# Mutations at the interface of a nanobody and a DUF3892 protein

The target is a small bacterial protein containing a DUF3892 domain.

Target sequence: MADVQVTCINKPHRDSKHESITHLGGTTWRWPRQDVVDSINAKTNTFYTLVDGKRANVGVVDGPNGQYLRTYADGVWNDNLLALPECSA

The site centres on a strand running from W29 to P32, together with strand residues A2, V4, H23 and F47. Helical residues D35 and D38 supply negative charge, and loops contribute T28, T44, N45 and the chain ends, M1 and A89.

The binder is a 119-residue nanobody with this starting sequence: EVQLQESGGGLVQAGGSLRLSCAASGRTSSIIIVGWFRQAPGKEREFVAEISWKTGSTYYADSVKGRFTISRDNAKNTVYLQMNSLKPEDTAVYYCAAEVRRPGEYDYWGQGTQVTVSS

Numbering is sequential along each chain, rather than by an antibody scheme. All structures and outcomes here are computational predictions, so real binding may differ. Each trial is compared with the current lead, the best design up to that point.

## CDR3 and the hydrophobic patch

Trial 1 checks P103W in silico, and it looks like a downgrade. In the starting design, binder P103 rests against a hydrophobic patch formed by target V4, W29, W31 and F47. With tryptophan, the nanobody cannot be placed reliably, possibly because the large ring does not fit where proline does.

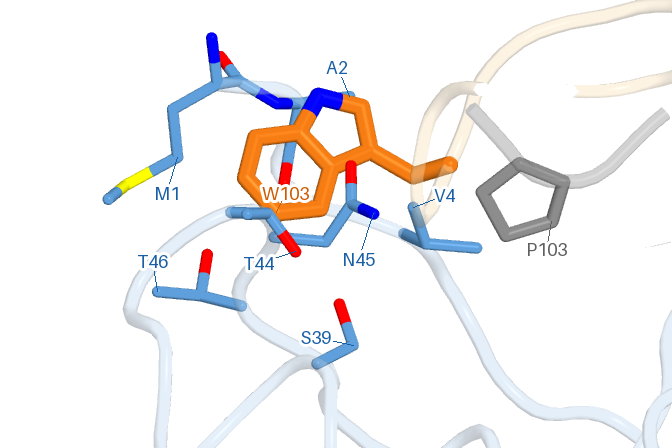
P103W, overlaid on the earlier pose near target A2, V4 and N45, with the old side chain gray, the new one orange and target residues blue. Dashes in these pictures mark polar contacts in a single prediction; the description keeps to bonds found in a majority of the models.

In trial 2, G104R would seem to leave predicted affinity lower. Binder G104 only grazes target T28 and W29, and the arginine variant has no dependable pose. The loop may need glycine's small size or backbone freedom.

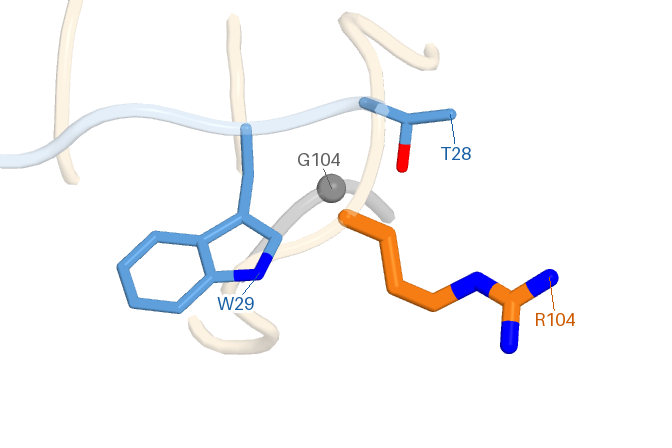
G104R beside target T28 and W29.

When R102T is applied in trial 3, modelled binding should strengthen greatly. Binder R102 lies against target A2, whereas threonine only brushes A2, W31 and N45. These contacts do not explain the gain, although a short, branched residue might steady the loop. R102T is carried forward in the current lead.

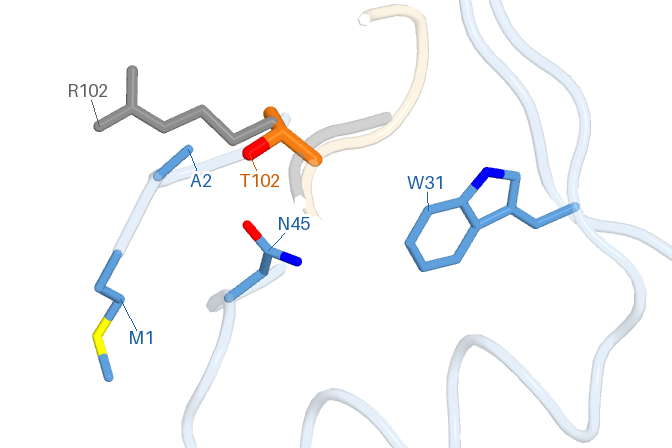
R102T among target M1, A2, W31 and N45.

The verdict on R101K+P103N in trial 4 is that it seems to hurt predicted binding badly. In the current lead, the backbone of R101 hydrogen bonds to target N45 while P103 covers the hydrophobic patch. The variant's placement is uncertain. Polar asparagine is plausibly a poor partner for that patch, but the mutations are not tested separately.

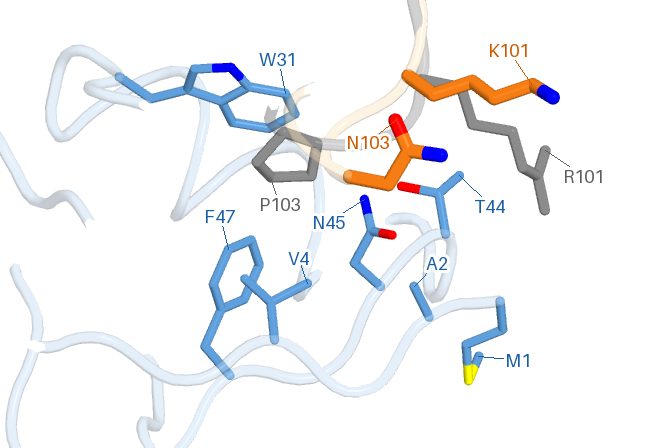
R101K+P103N, overlaid on the earlier pose near target V4, W31, N45 and F47.

## The CDR loops along the central strand

Checked in silico in trial 5, I32T+Y59W looks like a major downgrade. Binder I32 in CDR1 sits against target W31 and D35, while Y59 in CDR2 contacts target R30 and A89 and hydrogen bonds to the A89 backbone. No reliable complex emerges for the variant. Lost hydrophobic surface at 32, added bulk at 59, or both could be responsible.

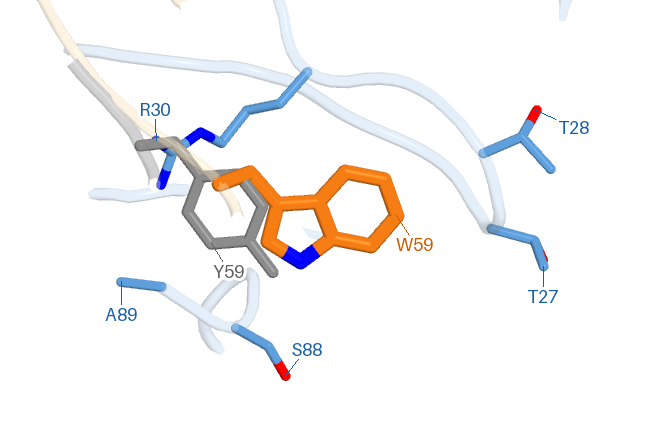
Y59W near target T28, R30 and A89.

In trial 6, I33L+P103V appears to leave computed affinity far lower. Binder I33 in CDR1 and P103 both lean on target W31 beforehand, and the variant finds no convincing pose. Both replacements are hydrophobic, which suggests that side-chain shape or backbone geometry also matters for at least one position.

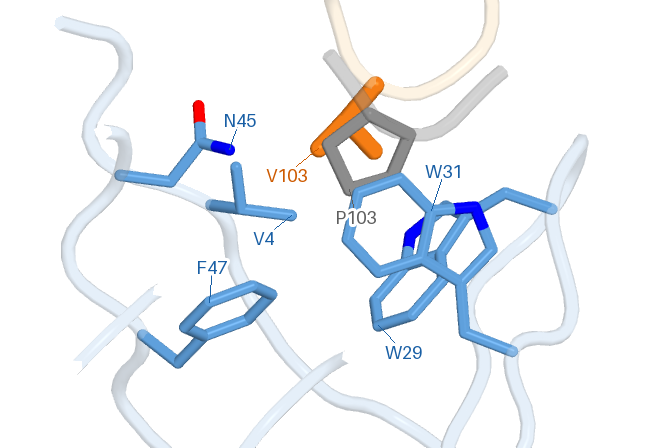
P103V, overlaid on the earlier pose near target V4, W29, W31 and F47.

With S52R+Y59S in trial 7, binding is expected to weaken sharply. Binder S52 in CDR2 sits against target P32, and Y59 reaches target R30 and A89. The docking becomes uncertain after mutation. Arginine may crowd P32 and serine gives up the aromatic contact, but their effects cannot be separated.

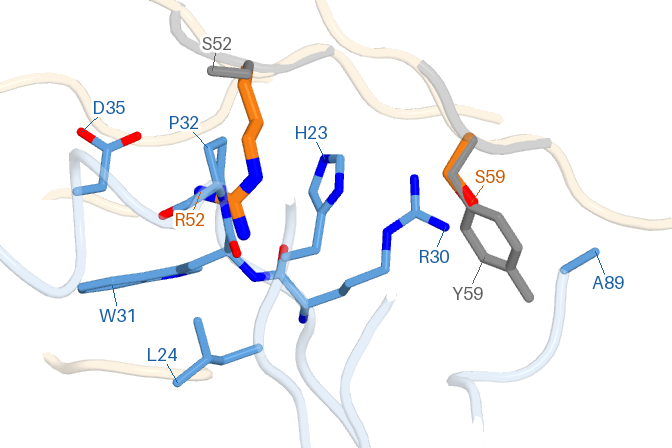
S52R+Y59S, overlaid on the earlier pose near target R30, P32 and A89.

As for S57N in trial 8, it seems to hurt modelled binding. Binder S57 in CDR2 hydrogen bonds to target H23. Asparagine keeps that bond and also presses against the histidine, so the contacts do not account for the decline.

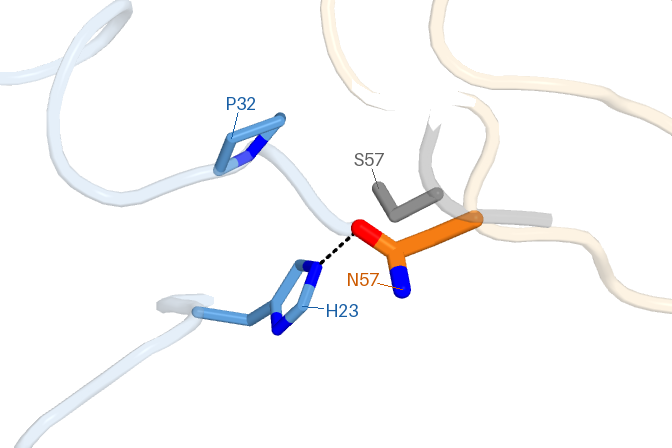
S57N beside target H23 and P32.

Trial 9 checks P103M computationally, and it looks like a large downgrade. Replacing the binder's proline on target V4, W29, W31 and F47 leaves no trustworthy pose. Together with P103W, this suggests that hydrophobicity cannot substitute for proline's compact ring and constrained backbone.

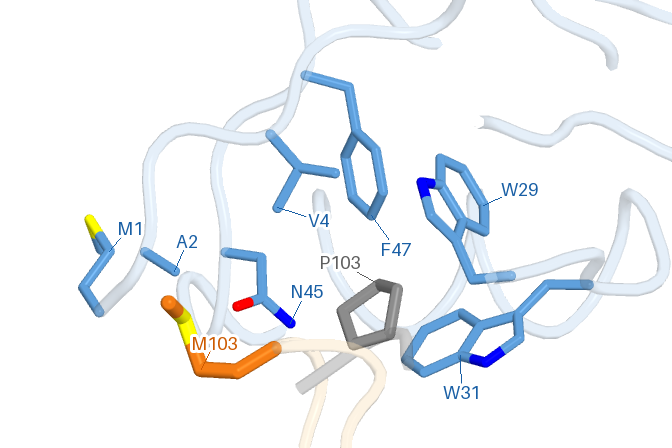
P103M, overlaid on the earlier pose near target V4, W29, W31 and F47.

## Around the acidic helix and neighbouring residues

It would seem that I32Y, in trial 10, leaves predicted affinity much lower. The binder's isoleucine fits against target W31 and D35, whereas the tyrosine variant cannot be positioned with confidence. The space between strand and helix may be too tight for an aromatic ring.

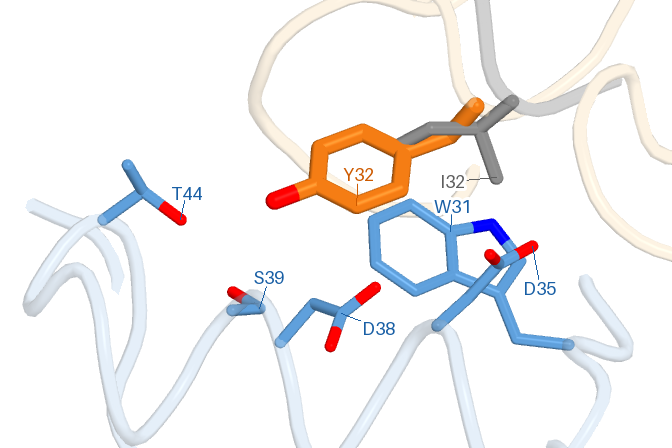
I32Y near target W31, D35 and D38.

When T102N is applied in trial 11, computed binding should weaken. Binder T102 lightly touches target A2, W31 and N45, and asparagine does the same while also skimming T44. Such similar contacts offer little explanation. Threonine's advantage over both arginine and asparagine may lie in how it shapes CDR3.

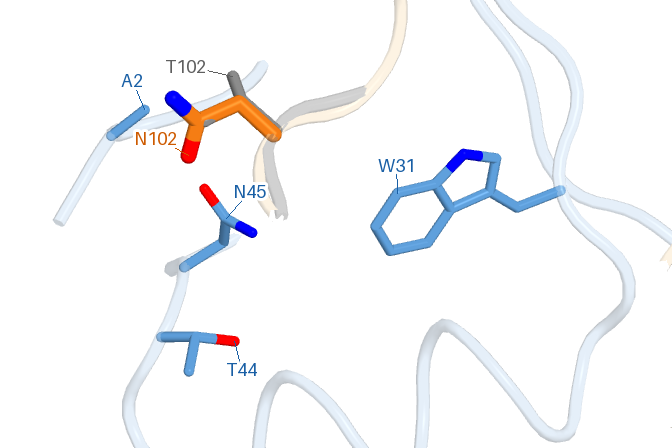
T102N among target A2, W31, T44 and N45.

The reading on S52M in trial 12 is that it seems to hurt predicted binding severely. The binder's small serine nestles against target P32, while methionine yields no settled complex. Limited room is a reasonable inference and also fits the earlier variant containing S52R.

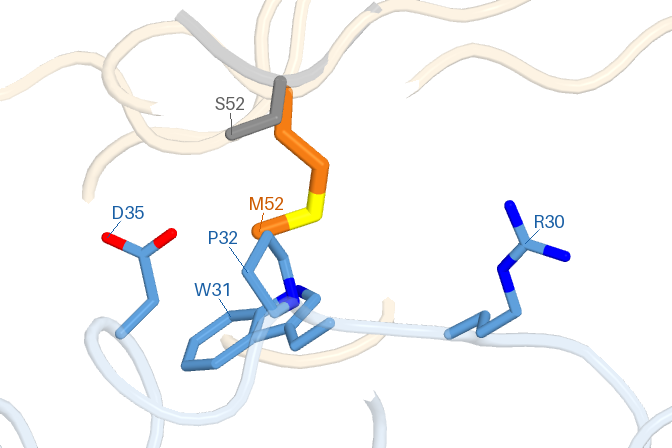
S52M, overlaid on the earlier pose near target W31, P32 and D35.

Checked in silico in trial 13, K54L+G104H looks like a steep downgrade. In the current lead, K54 in CDR2 forms salt bridges with target D35 and D38, and G104 skirts target T28 and W29. The variant has no reliable placement. Either the lost charge or a side chain at 104, where arginine was also unfavorable, could be the cause.

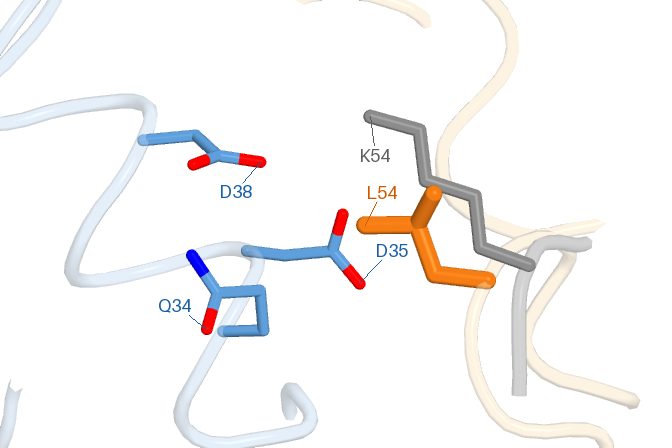
K54L, overlaid on the earlier pose near target Q34, D35 and D38.

## Contacts from R30 to D38

In trial 14, T55V would seem to leave predicted affinity far higher. Both threonine and valine at this CDR2 position rest on target P32. Swapping a hydroxyl for a methyl preserves the branched shape and probably suits the nonpolar proline ring better. The gain comes even though binder K54 loses its salt bridge to target D38. T55V joins R102T in the current lead.

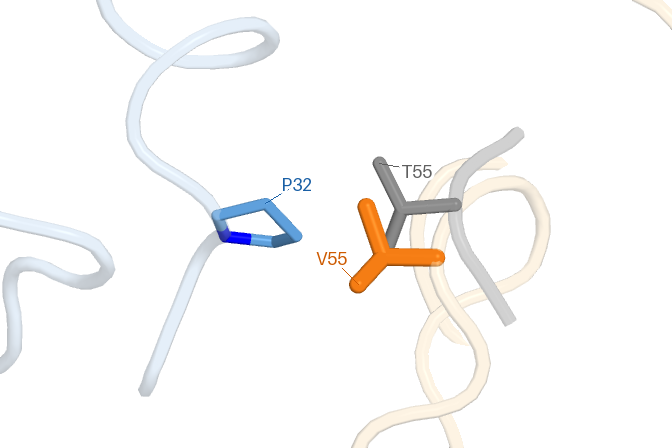
T55V beside target P32.

When Y59R+E99Q is applied in trial 15, modelled binding should strengthen. Binder Y59 lies against target R30 and A89, and arginine instead brings a positive charge close to R30, normally an unfavorable arrangement. In CDR3, Q99 keeps the hydrogen bond that E99 makes to target W31. The contacts do not explain the improvement. A neutral amide may be easier to bury than a carboxylate, but neither mutation can be credited alone. Both enter the current lead.

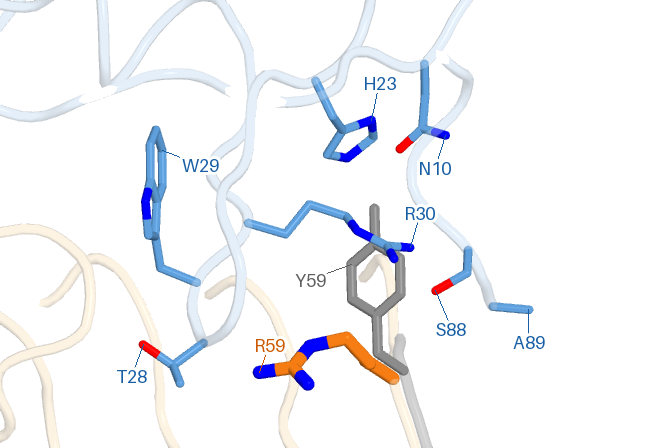
Y59R near target H23, R30 and A89.

As for R59G in trial 16, it seems not to matter for predicted binding. Glycine removes the like charge near target R30 and makes only glancing contact with A89. The binder's arginine therefore appears to add little net benefit, which hints that E99Q contributed to the preceding gain. The current lead retains R59.

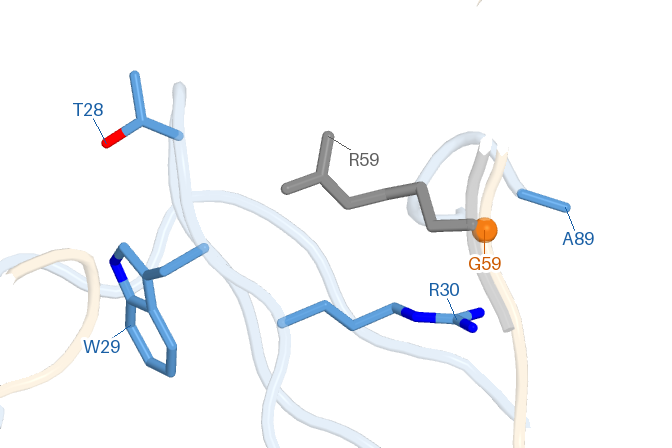
R59G near target T28, W29, R30 and A89.

Trial 17 checks I32M+K54N in silico, and it looks like a downgrade. Binder M32 still contacts target W31 and D35, while N54 replaces the salt bridge to D35 with a hydrogen bond. Binder T102 also gains a hydrogen bond to target N45. The lost charge pairing or methionine's greater flexibility may outweigh that addition.

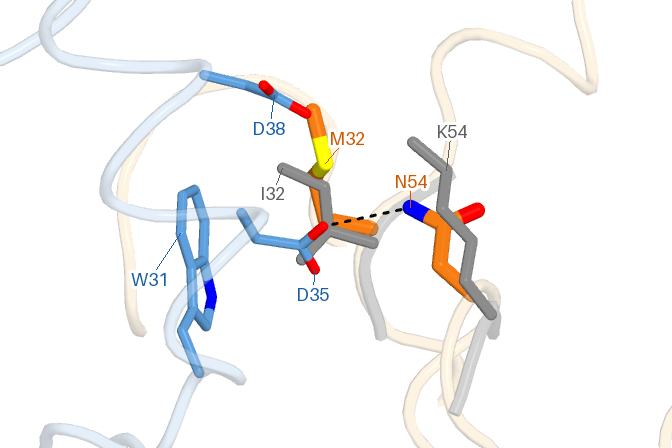
I32M+K54N near target W31, D35 and D38.

## The whole interface

The best design overall carries T55V+Y59R+E99Q+R102T. It is predicted to be far better than the starting nanobody, and its interface is modelled with confidence. Alongside the CDR contacts, framework residue K65 hydrogen bonds to the backbone of target A89.

Final sequence: EVQLQESGGGLVQAGGSLRLSCAASGRTSSIIIVGWFRQAPGKEREFVAEISWKVGSTRYADSVKGRFTISRDNAKNTVYLQMNSLKPEDTAVYYCAAQVRTPGEYDYWGQGTQVTVSS

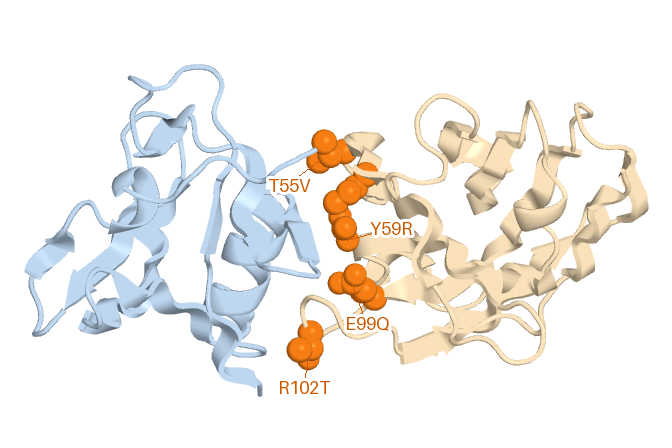
The final complex, with the target pale blue, the binder pale orange and the side chains that differ from the start as orange spheres.

The predictions favor a binder that fits closely around target W31 and P32. Proline at binder position 103 covers the hydrophobic patch, isoleucines at 32 and 33 contact W31, and glutamine at 99 hydrogen bonds to it. Against P32, the preference is for a small serine at 52 and a nonpolar valine at 55. Around this core, the favored design has lysine at 54 paired with target D35, serine at 57 bonded to target H23, a backbone hydrogen bond from 101 to target N45, threonine at 102 and glycine at 104. Position 59 appears less demanding, accepting arginine or glycine about equally.

The predictions argue against replacing P103, against bulky side chains at 32, 52 or 104, and against asparagine at 57 or 102, even where it adds contact with the target.